Nanobody substitutions against a bacterial cysteine methyltransferase

Target cysteine methyltransferase: MTDAALDVDEAVFDAVDRIPPGRVSTYGAIGRLVGVGPRRVARALSRGGGAVAWYRVVRADGTAAEPVRARQMELLATEGVPVRNGRVDLAAVGWSG

Starting nanobody, numbered sequentially along the chain: EVQLLESGGGEVQPGGSLRLSCAASGFTFSSSVLHWYRQAPGKQREWVSTITRKGITWYAESVKGRFTISRDNAKNTLYLQMSSLRAEDTAVYYCARPDYRYREGLVWGQGTLVTVKP

Co-folded model of the target and the binder:
Amino acid sequence: MTDAALDVDEAVFDAVDRIPPGRVSTYGAIGRLVGVGPRRVARALSRGGGAVAWYRVVRADGTAAEPVRARQMELLATEGVPVRNGRVDLAAVGWSG
Amino acid sequence: EVQLLESGGGEVQPGGSLRLSCAASGFTFSSSVLHWYRQAPGKQREWVSTITRKGITWYAESVKGRFTISRDNAKNTLYLQMSSLRAEDTAVYYCARPDYRYREGLVWGQGTLVTVKP
């Protein structure tokens, strides 16, 4: 017997582990790699926040989720990701697999 | 409670080597990505290296080829082997892991000071 929810979480973690430092992916891009929607990716990262570099995953417009926005962008900057007005340039640093 | 305790820092001559250790407790070590960061006096904390749960490693360009990150899951210990040290490597070195739920973004150790003499 397989727990499909745990299998999805692990697949999300494996995909996020592959994001190079200095690069950024989106909830949608990770979802396409795994075969789920972006909200399911967000749920996996919420549950496994200590497992992977969750801060390398942003919204499609290059912005962070609400209350962690400033901290997430600060962490990305420490990895050399350019941040302007709370937004990353996904054309420059986007990673989709 | 998550705890990260760095050790192995000290004074070293340029071109020298040091090995830093980070003893971890309070979480499932083998299930976590781990990082080294550093902070030189008057500067922002900067990312140095990452090792993932499954052993993929990454390095900042400034340390690539000189530093090696590794982990020993049996001992719950993260390592940073530093060689060919330079004055600009002088900093407090921190190990860290992600902490999505607690707004800090990462959980940090207390740090260990590495001083490369001029």
């Amino acid at each position: 017997m397989t727990d499909a929810a745990l299998d999805v979480d692990e697949a999300v973690f494996d995909a996020v582990d592959r994001i190079p430092p200095g690069r950024v992916s989106t909830y949608g891009a990770i979802g396409r790699l795994v075969g789920v929607g972006p909200r399911r990716v967000a749920r996996a990262l919420s549950r496994g926040g200590g497992a992977v570099a969750w801060y390398r995953v942003v919204r499609a417009d290059g912005t962070a989720a609400e209350p962690v926005r400033a901290r997430q962008m600060e962490l990305l900057a420490t990895e050399g990701v350019p941040v302007r007005n709370g937004r990353v340039d996904l054309a420059a640093v986007g990673w989709s697999g | 409670e998550v705890q990260l305790l760095e050790s192995g820092g000290g004074e070293v001559q340029p071109g020298g080597s040091l090995r830093l250790s980070c003893a971890a407790s309070g979480f499932t070590f083998s299930s976590s990505v781990l990082h080294w960061y550093r902070q030189a006096p008057g500067k922002q904390r900067e990312w140095v290296s990452t090792i993932t749960r499954k052993g993929i490693t990454w390095y900042a360009e400034s340390v690539k080829g000189r530093f090696t990150i590794s982990r020993d899951n049996a001992k719950n210990t993260l390592y940073l082997q530093m060689s060919s040290l330079r004055a600009e490597d002088t900093a407090v070195y921190y190990c860290a892991r992600p902490d999505y739920r607690y707004r800090e973004g990462l959980v940090w150790g207390q740090g260990t000071l590495v001083t490369v003499k001029p």

All structures and binding effects here are computed predictions, so experiments could tell a different story.

Step 1. The substitutions are H to F at position 35 and R to K at position 53. H35 hydrogen-bonds to target Y55, and R53 forms salt bridges with target E10, D14 and D17. The pair makes predicted binding much weaker. No reliable pose emerges. Phenylalanine cannot keep the hydrogen bond, and lysine may span the acidic patch less well than arginine.

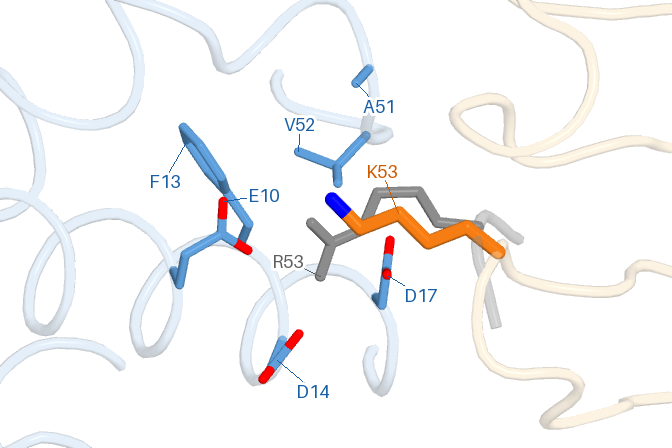
R to K at position 53, old side chain gray and new orange, with target residues including E10, D14 and D17 in blue. Here and below, any dashes link polar atoms that lie close in one sampled model; the text goes by what most predictions agree on, which may be fewer bonds.

Step 2. S to G at position 31 comes with P to E at position 98. S31 grazes target A51, while P98 rests on target G50. With these introduced, the modelled complex is far weaker. Its geometry is uncertain, though losing proline's rigidity may unsettle CDR3.

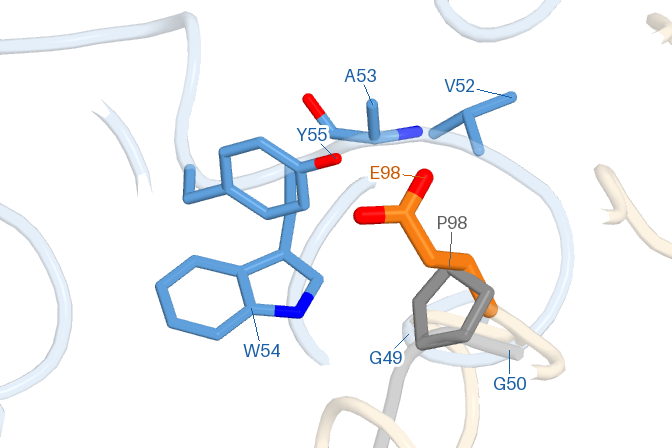
P to E at position 98, overlaid on the baseline pose near target G50 and W54.

Step 3. E to Q at position 104 joins G to W at position 105. E104 forms a salt bridge with target R71, and G105 brushes target W54, R71 and L75. Predicted binding moves downward. W105 packs against those three and target V68, but Q104 holds no steady contact, so the added packing may not repay the lost charge pair.

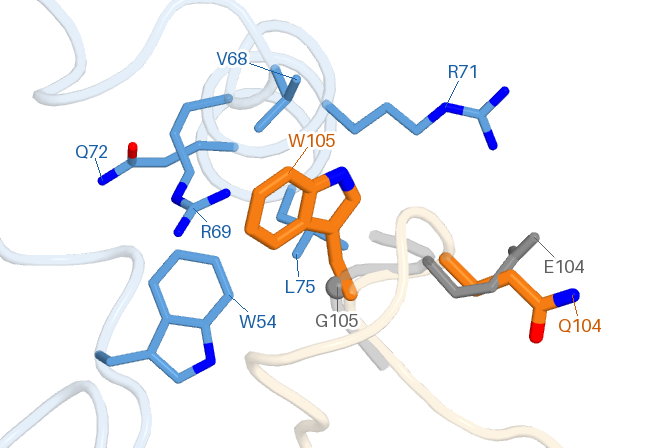
E to Q at position 104 and G to W at position 105, near target W54, R71 and L75.

Step 4. This step combines S to I at position 32, R to G at position 53 and L to T at position 106. S32 hydrogen-bonds to the target's G50 backbone, R53 engages its acidic patch, and L106 packs against its L75. Following these changes, predicted binding is sharply reduced. The binder cannot be placed reliably, plausibly because it gives up anchors in all three loops.

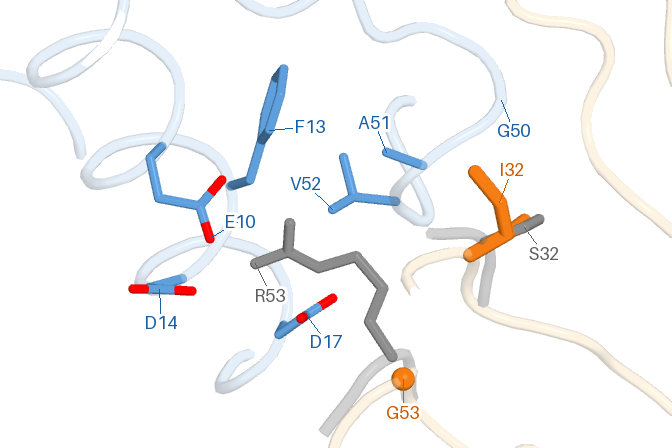
S to I at position 32 and R to G at position 53, overlaid on the baseline pose near target D17 and G50.

Step 5. R to M at position 53 accompanies R to N at position 97. R53 pairs with the target's acids, and R97 lies against target G50. For this binder, modelled association is strongly disfavored relative to the baseline. No clear pose results, but neutral methionine cannot replace the salt bridges, which probably contributes.

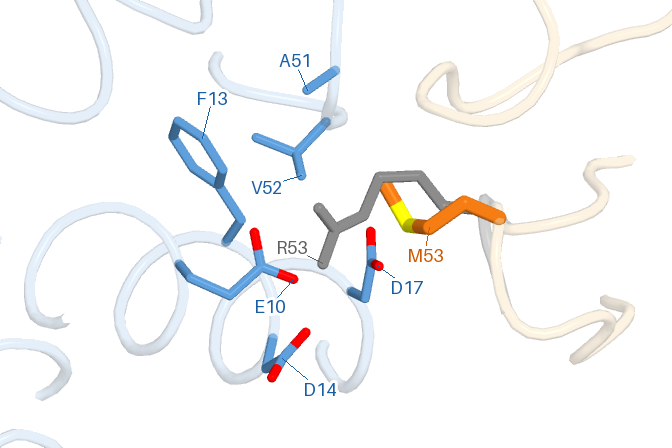
R to M at position 53, overlaid on the baseline pose near target E10, D14 and D17.

Step 6. The substitutions are V to T at position 33, R to W at position 101 and R to E at position 103. V33 packs against target A51 and V52, sharing a backbone hydrogen bond with A51. R101 has no steady partner, and R103 skims target P67, V68 and R71. Together they make predicted binding stronger, giving a new baseline. T33 keeps the backbone bond and adds a hydrogen bond to target D17. W101 packs against target S46 and bonds to its backbone, while binder G105 gains a backbone bond to target W54. E103 stays peripheral. Threonine's hydroxyl seems to suit the acidic patch's edge, though no substitution is isolated.

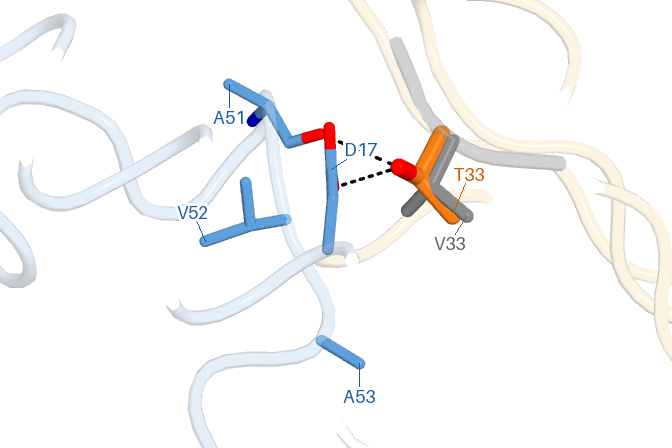
V to T at position 33, beside target D17, A51 and V52.

Step 7. S to G at position 31 is paired with Y to S at position 102. S31 grazes target A51, and Y102 has no lasting contact. With both introduced, the modelled complex is tighter, and both carry forward. Neither residue gains a contact, but binder Y100 adds a backbone hydrogen bond with target G49, while W101 stops packing against target S46. The benefit may come indirectly, through loop shape.

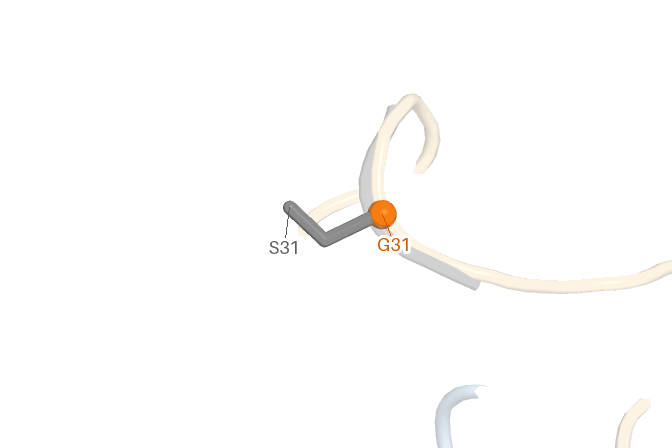
S to G at position 31, with no target residue close enough to draw.

Step 8. This variant has S to H at position 32, D to T at position 99 and L to W at position 106. S32 and D99 hydrogen-bond to the target backbone at G50 and G49 respectively, and L106 touches target L75. Predicted binding moves steeply downward. Both bonds disappear, as does binder H35's bond to target Y55. H32 now packs against target A51, and W106 stays on L75. The larger rings may shift the loops.

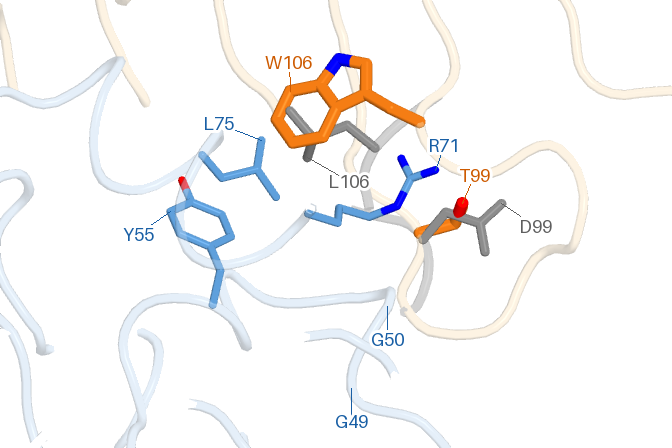
D to T at position 99 and L to W at position 106, near target G49 and L75.

Step 9. R to T at position 97 comes with Y to R at position 100 and E to Y at position 104. R97 bonds to the target's G50 backbone, Y100 nestles among target S46, G49, W54 and V68, and E104 now only brushes target R71 and L75. Following these substitutions, predicted binding is reduced. T97 disengages, R100 retains only the W54 and V68 packing, and Y104 remains marginal, suggesting a looser grip on the target's glycine-rich loop.

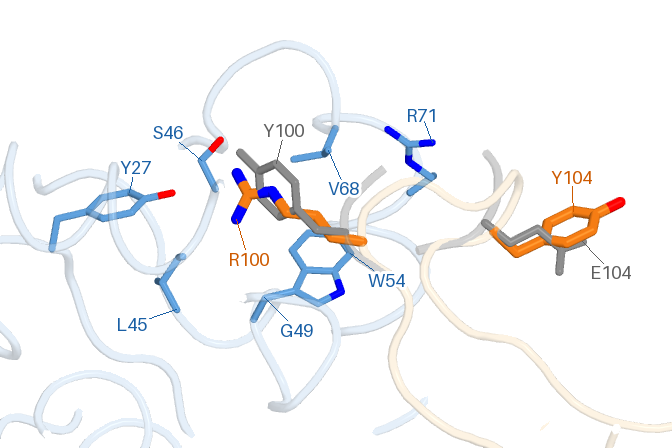
Y to R at position 100 and E to Y at position 104, near target W54, V68 and R71.

Step 10. The changes are R to L at position 53, W to Y at position 101 and L to F at position 106. The old residues contact the target's acidic patch, S46 backbone and L75, respectively. Modelled association is strongly disfavored against the baseline. Y101 and F106 preserve their predecessors' contacts, and L53 touches target D17 and V52 without salt bridges, making the missing charge the likeliest cause.

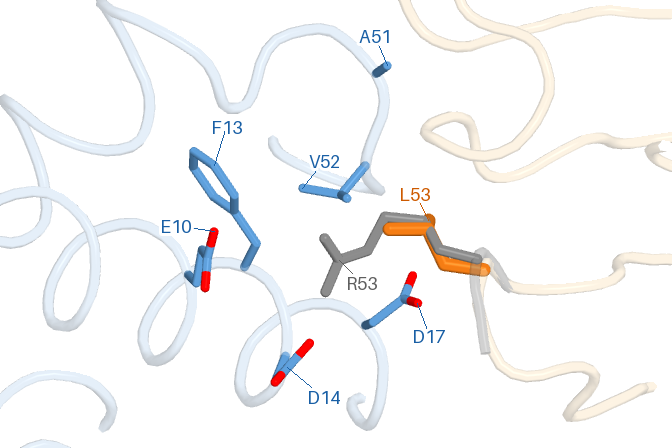
R to L at position 53, near target D14, D17 and V52.

Step 11. T to S at position 52 joins D to Q at position 99. T52 packs against target D17, and D99 shares a backbone bond with target G49. The pair makes predicted binding weaker. Both new residues touch the target only lightly, and neighboring contacts rearrange. Losing threonine's methyl group may loosen the fit at D17.

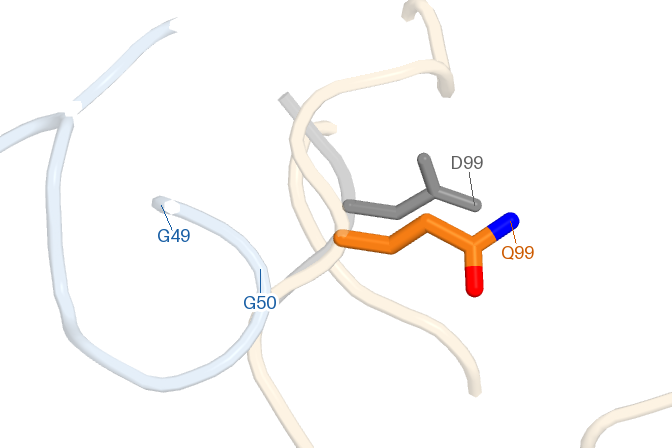
D to Q at position 99, beside target G49 and G50.

Step 12. R to N at position 53 accompanies Y to L at position 100. R53 holds the target's acids, while Y100 sits against target W54 and its neighbors. When these are introduced, the modelled complex is much weaker. There is no dependable pose, perhaps because two separate anchors change at once.

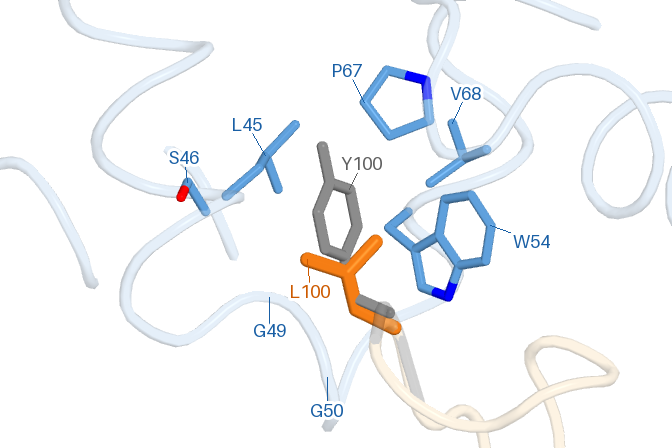
Y to L at position 100, near target S46, W54 and V68.

Step 13. This step combines R to N at position 53, Y to S at position 100 and G to F at position 105. R53 and Y100 sit as just described, and G105's backbone bonds to target W54. Predicted binding heads sharply downward. The placement is unresolved, but short, neutral side chains probably replace neither arginine's charge nor tyrosine's broad surface.

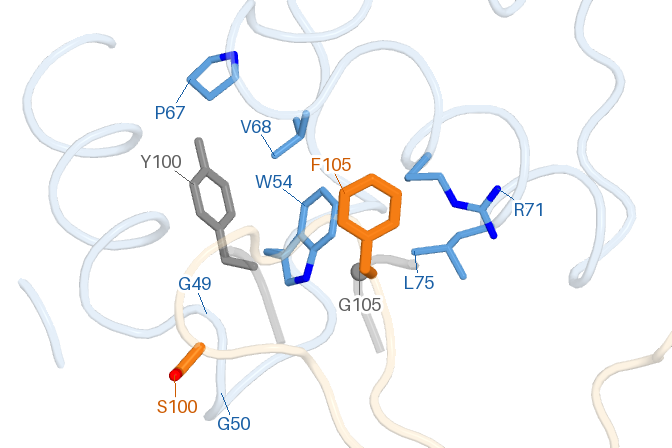
Y to S at position 100 and G to F at position 105, overlaid on the baseline pose near target W54 and V68.

Step 14. The substitutions are T to Y at position 33, T to Q at position 50 and T to N at position 52. T33 bonds to target D17 and A51, T50 grazes target R56, and T52 rests on D17. Following these changes, predicted binding is greatly reduced. Y33 and Q50 hydrogen-bond to R56, and N52 to D17, yet binder R53 and W58 lose packing against target F13 and P20, respectively. Bulkier residues may displace the binder despite the new bonds.

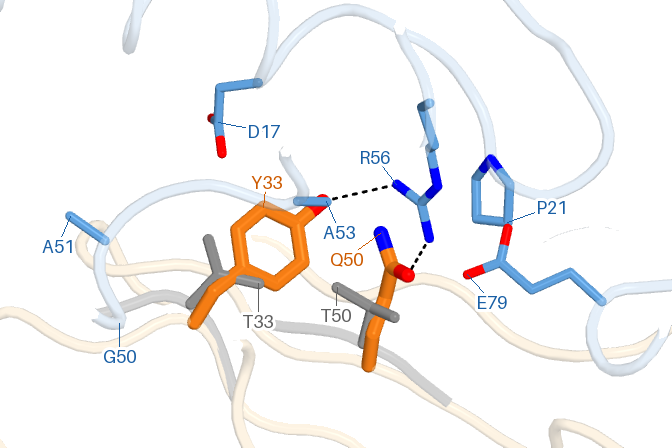
T to Y at position 33 and T to Q at position 50, near target D17 and R56.

Step 15. D to F at position 99 comes with L to A at position 106. D99 shares a backbone bond with target G49, and L106 packs against target L75. Modelled association is favored over the baseline, and both substitutions are kept. F99 makes only glancing contacts and A106 no steady ones, so their own contacts don't explain the gain. Binder W47, R53 and R97 gain contacts with target T78, V52 and G49, respectively, while S32, T33 and H35 lose hydrogen bonds. The interface may be settling into a different fit.

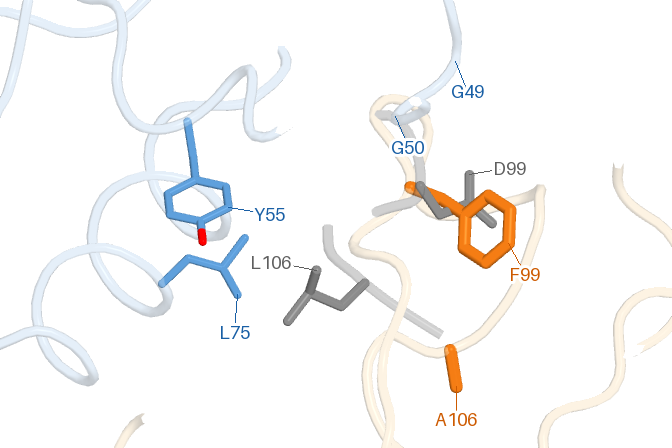
D to F at position 99 and L to A at position 106, near target G49 and L75.

Step 16. This variant has R to Y at position 53, R to L at position 97 and Y to L at position 100. R53 bridges the target's acids, R97 bonds to its G48 and G49 backbone, and Y100 packs by its W54. These make predicted binding far weaker. No trustworthy pose remains, and the replacements probably cannot reproduce either arginine's polar contacts.

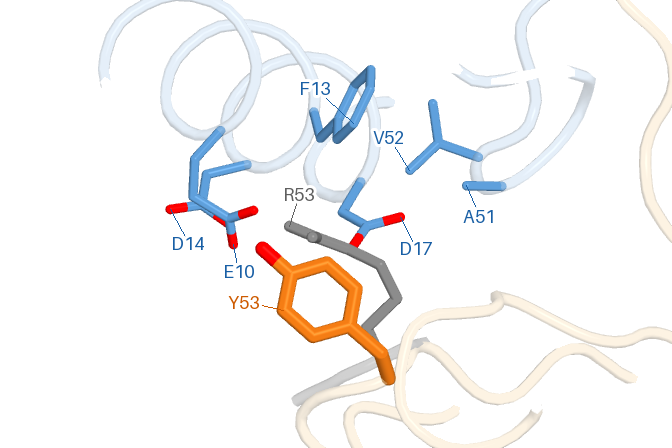
R to Y at position 53, overlaid on the baseline pose near target E10, D14 and D17.

Step 17. G to S at position 31 joins F to D at position 99 and W to R at position 101. G31 and F99 touch the target lightly, and W101 now packs against target P67. With these introduced, the modelled complex is weaker. All three replacements make only faint contacts, and binder R97 loses its bond to target G49. The aromatic residues may help hold CDR3 in place.

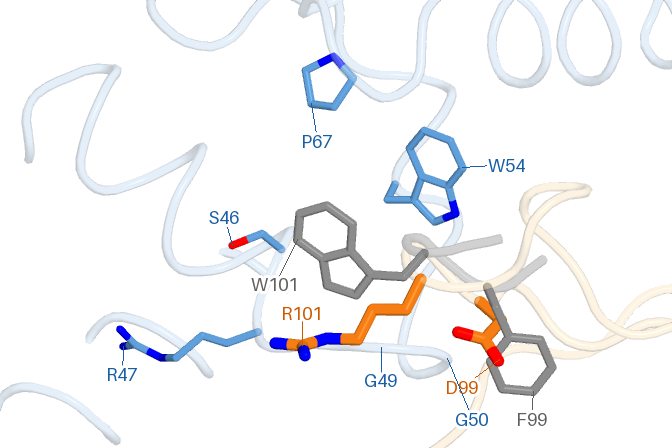
F to D at position 99 and W to R at position 101, near target S46, W54 and P67.

Step 18. The changes are R to N at position 97, Y to F at position 100 and W to L at position 101. The old residues contact the target's glycine-rich loop, W54 region and P67. Predicted binding drops steeply. N97 disengages, F100 merely brushes target R71, and L101 contacts target R71 and L75, suggesting that CDR3 has left its earlier seat.

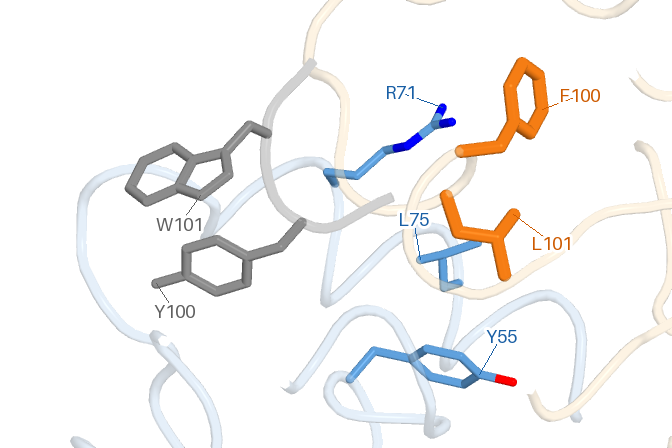
Y to F at position 100 and W to L at position 101, near target R71 and L75, with the old binder overlaid on the new pose.

Step 19. H to W at position 35 accompanies K to G at position 54 and G to Q at position 105. H35 skims target A53, Y55 and R56, K54 forms a salt bridge with target D14, and G105 grazes target R71. Following these substitutions, predicted binding is greatly reduced. Without a reliable pose, crowding and the lost charge are only plausible explanations.

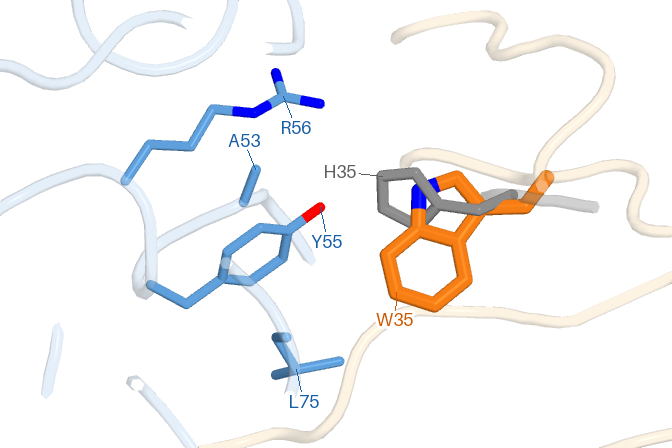
H to W at position 35, near target A53, Y55 and R56.

The best design comes from step 15 and is predicted to bind far better than the start. It carries G31, T33, F99, W101, S102, E103 and A106.

Final sequence: EVQLLESGGGEVQPGGSLRLSCAASGFTFSGSTLHWYRQAPGKQREWVSTITRKGITWYAESVKGRFTISRDNAKNTLYLQMSSLRAEDTAVYYCARPFYWSEEGAVWGQGTLVTVKP

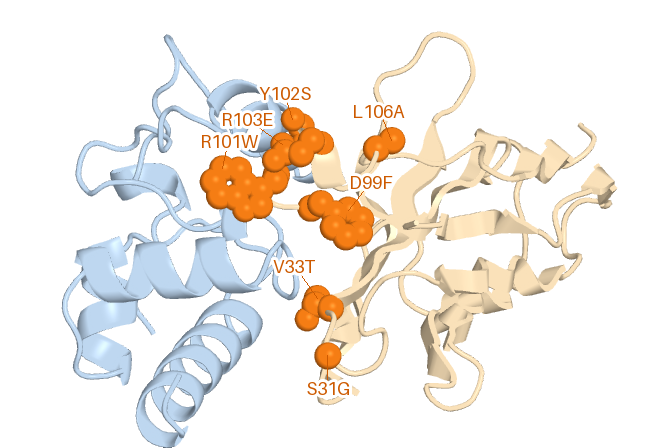
The final complex, with the target pale blue, the binder pale orange and side chains that differ from the start as orange spheres.

The predictions favor positive charge against target E10, D14 and D17, supplied by binder R53 with help from K54. Every variant replacing R53 fares much worse, even with lysine, although each also carries other substitutions. Compact threonines at binder positions 33 and 52 suit the edge of this patch. Binder W58 covers target R18 through P21, and W47 meets target P21, T78 and E79, though neither is varied.

In CDR3, the predictions favor arginine at 97 for hydrogen bonds to the target's glycine-rich backbone, proline at 98 against target Y55 and L75, tyrosine at 100 against target W54 and V68, and tryptophan at 101 against target P67. Phenylalanine at 99 and alanine at 106 are favored as a pair. The predictions argue against combinations that strip these anchors or add bulk at binder positions 32, 33, 35, 105 or 106, even when the larger side chains make new contacts.